The target is a DUF4280 domain-containing protein from Negativicutes, and the sequence used here may be a single domain of it.

Target sequence: MSSVANGQGEKYVVDGATIQCSAGTSVGKLHLPYSHKATINGKKVLTIQDNQSLACIGCMGQCKNRDQLPPCVPSTNMQWQQGKATVCLGSTPALLSTAIIVCSHGGVIKVVADGQ

Its binding site is built from loops, and the starting design is a helical minibinder of 93 residues.

Starting sequence: SEEEIKERLRRIVREKGPEEAFKEAKRMLEEMFTEEGLNMIEKIFNEVMREANKKYSDDEKFMESYLKYMLPFHDFMARMRKRLAELKKKLNQ

This is the structural model for those sequences.
Amino acid sequence: MSSVANGQGEKYVVDGATIQCSAGTSVGKLHLPYSHKATINGKKVLTIQDNQSLACIGCMGQCKNRDQLPPCVPSTNMQWQQGKATVCLGSTPALLSTAIIVCSHGGVIKVVADGQ
Amino acid sequence: SEEEIKERLRRIVREKGPEEAFKEAKRMLEEMFTEEGLNMIEKIFNEVMREANKKYSDDEKFMESYLKYMLPFHDFMARMRKRLAELKKKLNQ
């Protein structure tokens, strides 16, 4: 079953998606350790509020923006940002593959694989 | 009327689910192919589906179908608005 997308290539992002920080030395993973009671092909769908460091936004190697390349510990205090009106789980927009979030260490985190 | 359309879509969502509501919304958009009609049907469908999202949030089968058809609905609206703009351009030539 193919991933759920719109005609502009935006896809729902699910548990196990792959992320990349502009300052990271490797890709990382998105996790959803709880349920919003919504799945696509058996995989849990994330929302723009799923931004907790390490619990949701996994380590992306080491941080190039910090002295001596310490291990990546994302500092993500904002919601994921994405344009356009979106589909919601309850009152919270579902996370789409075009979303970004900025780490307080200056990296821009993007979704590079939606996980579907 | 606007309220009659809204209640009809509510009933379809409740009795038949998001897929059939999406099909009916598409039919209505084709029948009311004007800027006003597109705006009205989009507004009503979004309101009905938001209500259903809240009411059926614990029903995983409903929520999967809901997610499956809501992204395509937004895409369909974009395509319909493009078709309308193209038609208006031709009629003004």

The site brings together three stretches of the target, roughly V4 to Y12, K37 to V45 and T86 to L96. The binder faces them mainly with helix 4, joined by N53 from helix 3. All structures and outcomes described here are computed predictions, and none has been measured. Each round mutates the parent, meaning the best design so far, and is compared with it.

## Round 1: positions 53 and 71

Would you expect N53Q with L71F to help this binder engage the target?

Result: Yes, it is predicted to help greatly. On helix 3, N53 hydrogen-bonds to the backbone of target C88 and G90. The longer Q53 keeps only the G90 bond, while binder K54 gains a contact with G90. On helix 4, F71 touches the same target residues as the leucine: V4, A5, N6, Y12 and L96. A ring may fill this largely nonpolar patch more fully, though the gain cannot be assigned to either mutation alone. Both are carried forward.

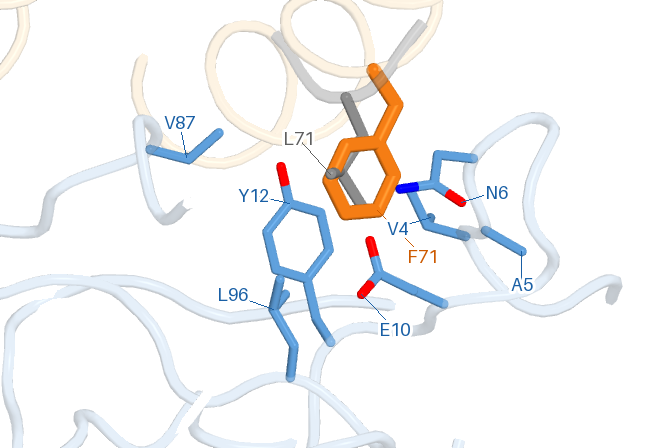
L71F among target V4, A5, N6, Y12 and L96, with the old side chain in gray, the new one in orange and target residues in blue. Only one of the repeated predictions is pictured each time, with dashes for its possible hydrogen bonds; the text follows the consensus of the predictions, so the two can differ.

## Round 2: positions 66 and 75

In the model, will the target be bound less tightly after Y66L and D75M?

Result: Yes, far less tightly by prediction, and the binder has no reliable placement. In the parent's helix 4, Y66 rests on target V87 and hydrogen-bonds to the C88 backbone, while D75 touches target N6 and bonds to the G7 backbone. Nonpolar side chains cannot replace those bonds, so either loss could contribute. The parent stays.

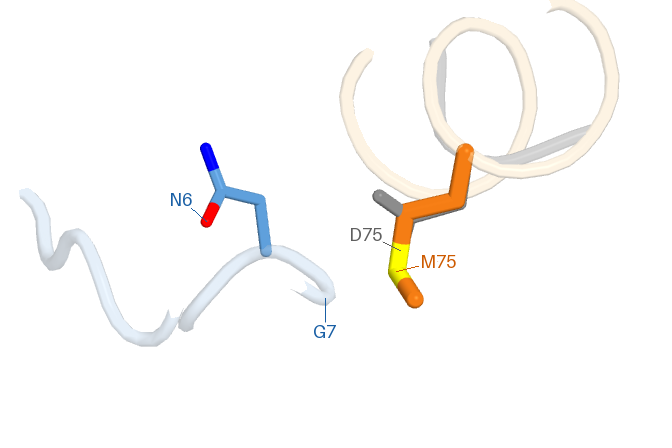
D75M beside target N6 and G7, with the variant laid onto the parent's pose.

## Round 3: positions 53 and 71

Is the binder predicted to bind the target better with Q53D and F71L?

Result: No, much worse, and no convincing complex is predicted. Q53 had bonded to the target's G90 backbone, and F71 had covered the patch around target Y12. Restoring L71 leaves aspartate at 53 as the only difference from the starting design, which does dock. That casts suspicion on D53, whose side chain is negative and cannot donate a hydrogen bond as an amide can.

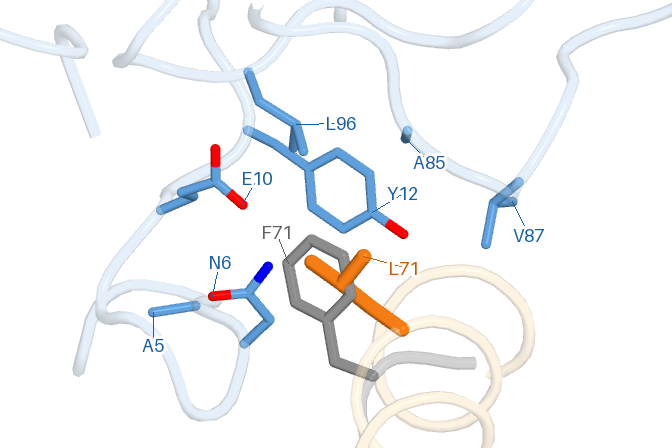
F71L near target A5, N6, E10, Y12 and L96.

## Round 4: position 19

Determine whether predicted binding rises after E19D.

Result: No, predicted binding falls sharply, and the binder's placement becomes uncertain. E19 lies on helix 2 and has no consistent contact with the target. Aspartate keeps the charge and is only one carbon shorter. The contacts do not explain this loss.

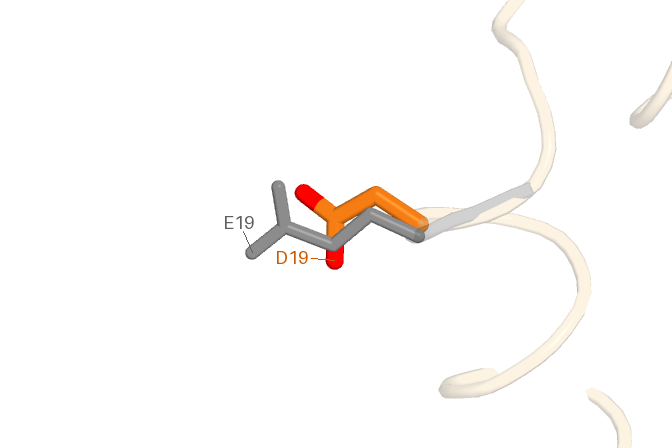
E19D laid onto the parent's pose, with no target residue close enough to draw.

## Round 5: position 72

Does P72A confer improved recognition of the target in the model?

Result: Yes, predicted recognition improves. Neither proline nor alanine at this helix 4 position touches the target steadily, but binder E64 gains a contact with target I40. Proline interrupts a helix's backbone hydrogen bonding, so alanine may let the main binding helix sit more regularly. P72A joins N53Q and L71F in the new parent.

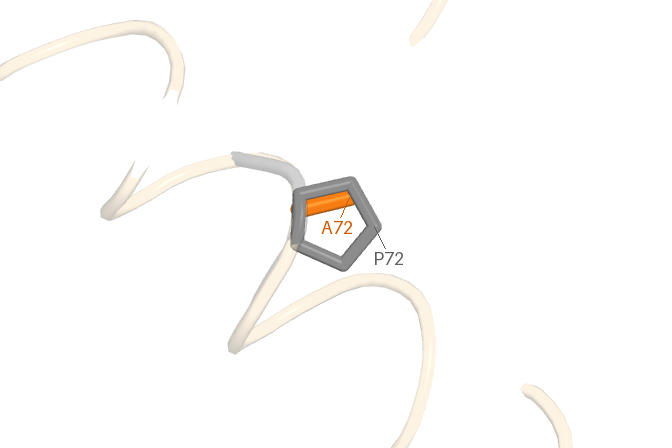
P72A, with no target residue close enough to draw.

## Round 6: positions 67 and 70

Would you expect L67I with M70S to help this binder engage the target?

Result: No, it is expected to hinder engagement severely, leaving no dependable docking. On the parent's helix 4, L67 nestles against target Y12 and I40 and bonds to Y12 through its own backbone, while M70 lies on target V87. Isoleucine branches closer to the backbone, and serine is small and polar, so either could spoil this hydrophobic packing.

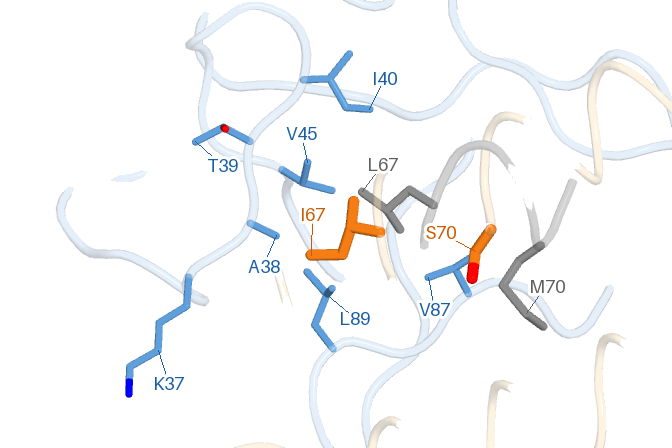
L67I and M70S near target A38, I40, V45, V87 and L89.

## Round 7: positions 66 and 71

In the model, will the target be bound less tightly after Y66G and F71Y?

Result: Yes, modelled binding is far weaker, and the binder docks differently. Glycine has no side chain to preserve Y66's contacts with target V87 and C88. Y71 leaves the patch around target Y12 and meets H36, L89 and G90 instead. These new contacts apparently fail to make up for the old ones, and the parent is kept.

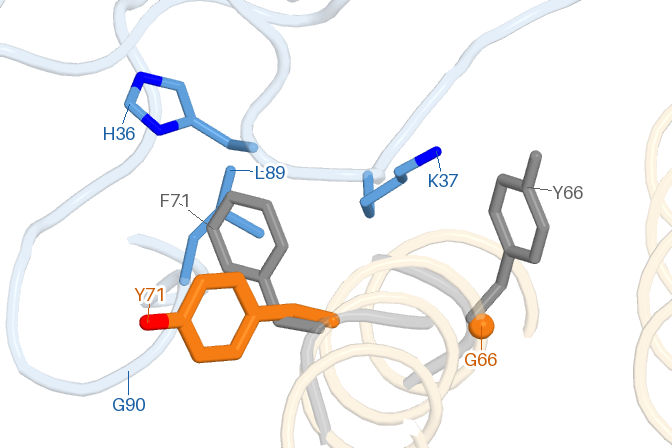
F71Y and Y66G with target H36, K37, L89 and G90, the old binder laid onto the new pose.

## Round 8: position 67

Is the binder predicted to bind the target better with L67V?

Result: No, the prediction is much worse, with no clear bound arrangement. This single mutation isolates position 67. Valine is still hydrophobic, but it is shorter and less suited to a helix, and it probably cannot reach target Y12 and I40 as leucine does. Shape appears to matter here along with hydrophobicity.

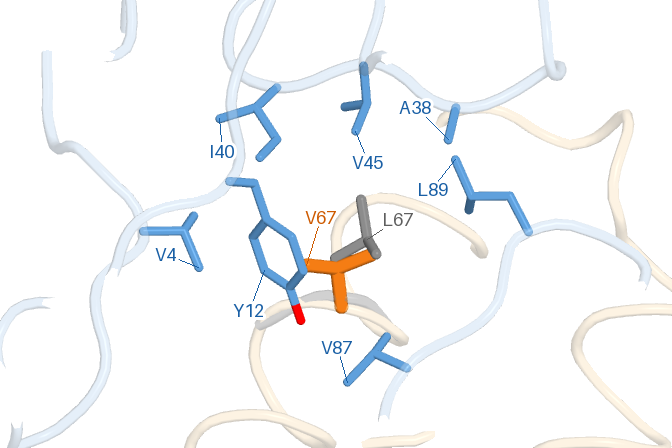
L67V laid onto the parent's pose, near target Y12, A38, I40, V45 and L89.

## Round 9: positions 66 and 74

Determine whether predicted binding rises after Y66H and H74A.

Result: No, computed binding falls steeply, and the complex cannot be placed with confidence. Histidine is aromatic but shorter than tyrosine, so it may not reach the backbone of target C88. Farther along helix 4, alanine removes the H74 ring that lay against target T86. The two effects cannot be separated.

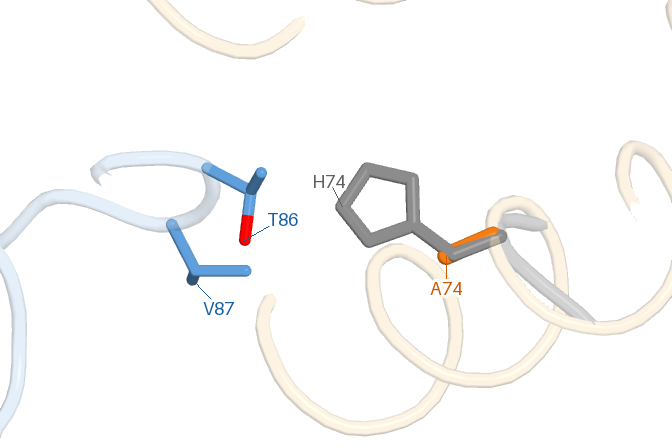
H74A beside target T86 and V87, with the variant laid onto the parent's pose.

## Round 10: position 70

Does M70L confer improved recognition of the target in the model?

Result: No, predicted recognition worsens greatly, and no trustworthy pose emerges. The parent's M70 leans on target V87. Leucine is similar in size and also nonpolar, so the loss suggests that methionine's flexible, unbranched chain fits here in a way that a branched one does not.

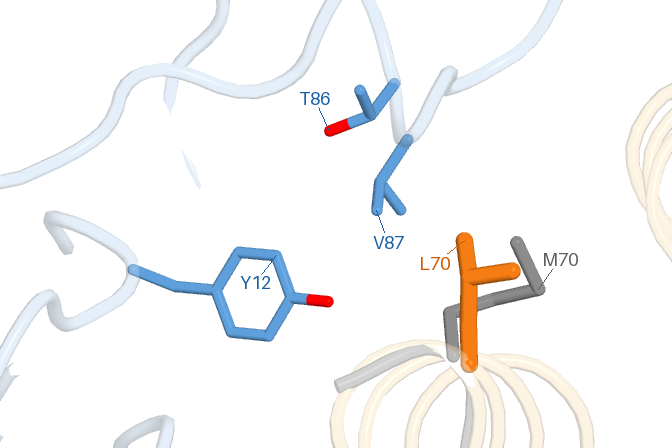
M70L laid onto the parent's pose, near target Y12, T86 and V87.

## Round 11: positions 53 and 70

Would you expect Q53R with M70F to help this binder engage the target?

Result: No, it is predicted to hinder engagement badly, with the docking left unresolved. The parent's Q53 touches target L89 and bonds to the G90 backbone, and arginine brings extra length and charge to that loop. Phenylalanine puts a rigid ring where M70 met target V87. Round 10 makes position 70 a plausible cause, but either mutation could be responsible.

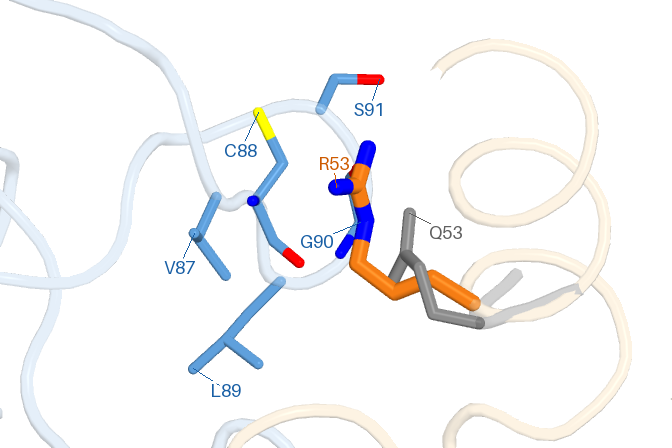
Q53R laid onto the parent's pose, beside the target loop from V87 to S91.

## Round 12: position 60

In the model, will the target be bound less tightly after E60F?

Result: Yes, much less tightly by prediction, and the binder finds no definite position. Early in helix 4, the parent's E60 hydrogen-bonds to target T39. Phenylalanine cannot make that bond, and its bulky nonpolar ring is probably a poor match for the polar surface around target T39 and K37.

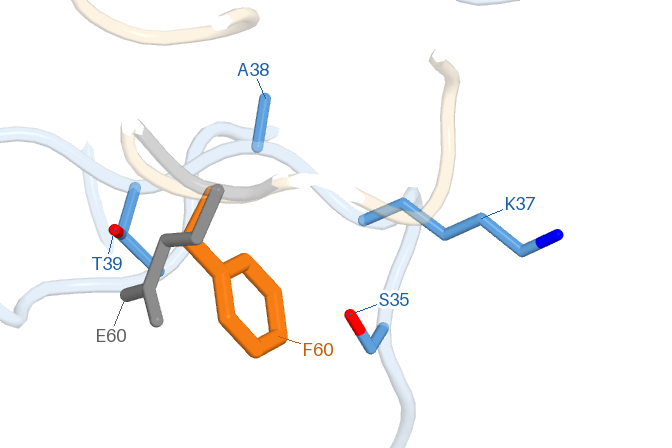
E60F laid onto the parent's pose, near target S35, K37, A38 and T39.

## Round 13: positions 64 and 66

Is the binder predicted to bind the target better with E64L and Y66E?

Result: No, far worse, and the predicted complex is unreliable. On helix 4, E64 had touched target I40 and bonded to the N41 backbone, a bond that leucine's side chain cannot form. Glutamate at 66 replaces the ring beside hydrophobic target V87 with a charge. Each is a plausible mismatch, and neither is tested alone.

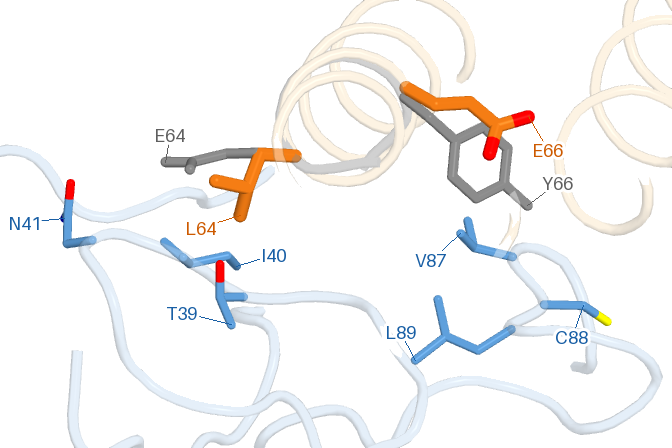
E64L and Y66E laid onto the parent's pose, near target I40, N41, V87 and C88.

## Round 14: positions 66 and 67

Determine whether predicted binding rises after Y66I and L67F.

Result: No, modelled binding drops a long way, and the binder shifts. I66 makes no lasting contact in place of Y66's hold on target V87 and C88. F67 meets target K37, A38 and L89 instead of Y12 and I40, perhaps because the ring does not fit where leucine sat.

Binder Q53 gains a bond to the target's C88 backbone, and binder S57 and M63 make new interactions with target K37. However, binder K54 leaves target G90, D58 loses its salt bridge to target K37, and E60 loses its bond to target T39.

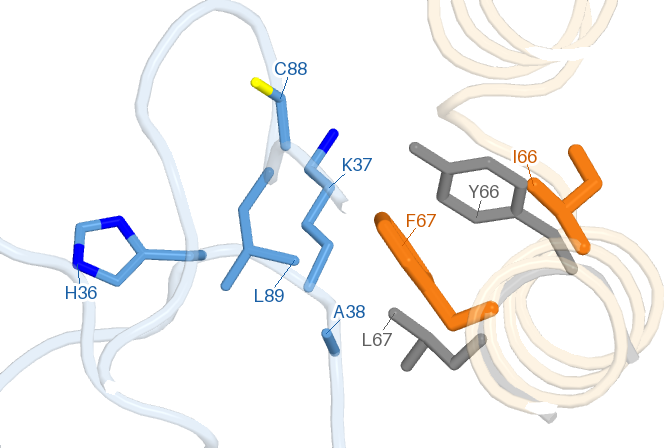
L67F and Y66I with target H36, K37, A38, C88 and L89, the old binder laid onto the new pose.

## Round 15: position 71

Does F71Y confer improved recognition of the target in the model?

Result: No, predicted recognition becomes far worse. The parent's F71 contacts target V4, A5, N6, E10, Y12 and L96, whereas Y71 touches only K11 and Y12. Binder E60 trades its bond to target T39 for contact with K37, and binder E64 and D75 lose their packing against target I40 and N6, respectively. The added hydroxyl probably cannot be accommodated, displacing the ring and disturbing contacts along the helix.

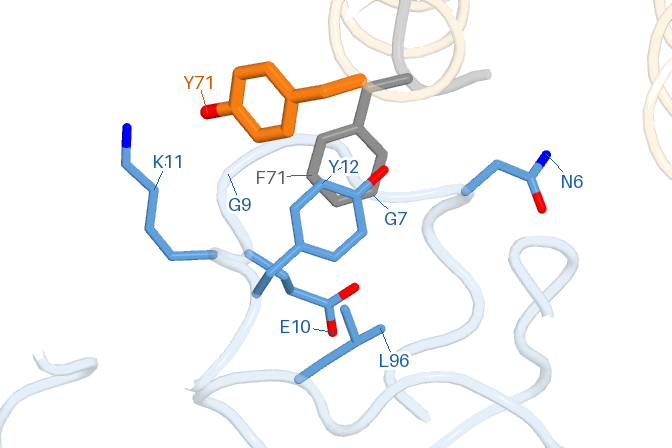
F71Y near target N6, E10, K11, Y12 and L96.

## Round 16: positions 57 and 71

Would you expect S57M with F71L to help this binder engage the target?

Result: No, it is expected to hinder engagement. In the binder loop before helix 4, M57 touches target K37 just as serine does, while L71 keeps only target Y12 among F71's partners. Binder H74 gains contact with target A85, but binder M63, E64 and D75 lose packing against target A38, I40 and N6, respectively. The smaller side chain at 71 seems the likelier cause, although S57M may contribute.

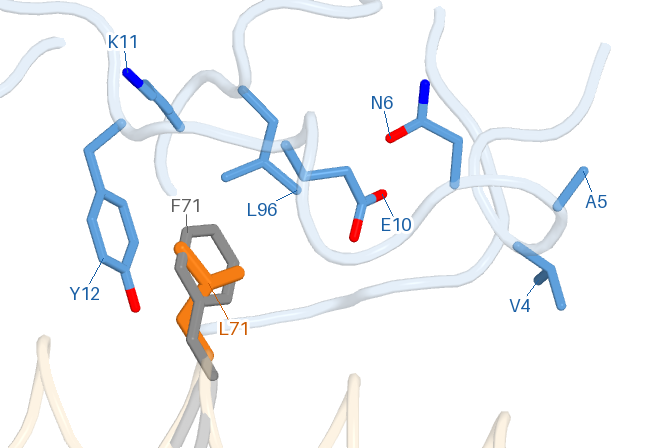
F71L among target V4, A5, N6, E10, Y12 and L96.

## The final design

The best design is the parent from round 5, carrying N53Q, L71F and P72A. It is predicted to bind far better than the starting design, and its interface is modelled with confidence.

Final sequence: SEEEIKERLRRIVREKGPEEAFKEAKRMLEEMFTEEGLNMIEKIFNEVMREAQKKYSDDEKFMESYLKYMFAFHDFMARMRKRLAELKKKLNQ

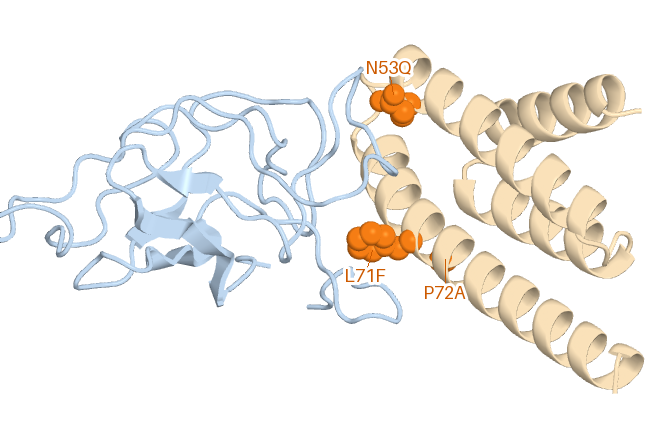
The whole final complex, with the target in pale blue, the binder in pale orange and the side chains that differ from the start as orange spheres.

## What this target wants

The predictions favor a helix that presents closely fitted hydrophobic side chains to the target's loops. On the binder, that means phenylalanine at 71 for the patch around target Y12 and L96, leucine at 67 for target Y12 and I40, and methionine at 70 for target V87. Tyrosine at 66 offers both a ring for target V87 and a bond to the C88 backbone. Every variant lacking it fares far worse, though each also carries another mutation. At 72, alanine is favored over proline.

Around this core, the favored design uses polar side chains. Binder Q53, E64 and D75 bond to the target backbone at G90, N41 and G7, respectively, while binder E60 bonds to target T39 and binder D58 pairs with target K37. Of these, only E60 is tested alone against its parent.

The predictions argue against a hydroxyl on the ring at 71, a shorter branched chain at 67, leucine at 70, a nonpolar ring at 60 and probably an acid at 53. They also counsel against assuming that a conservative swap is safe, even one away from the interface such as E19D.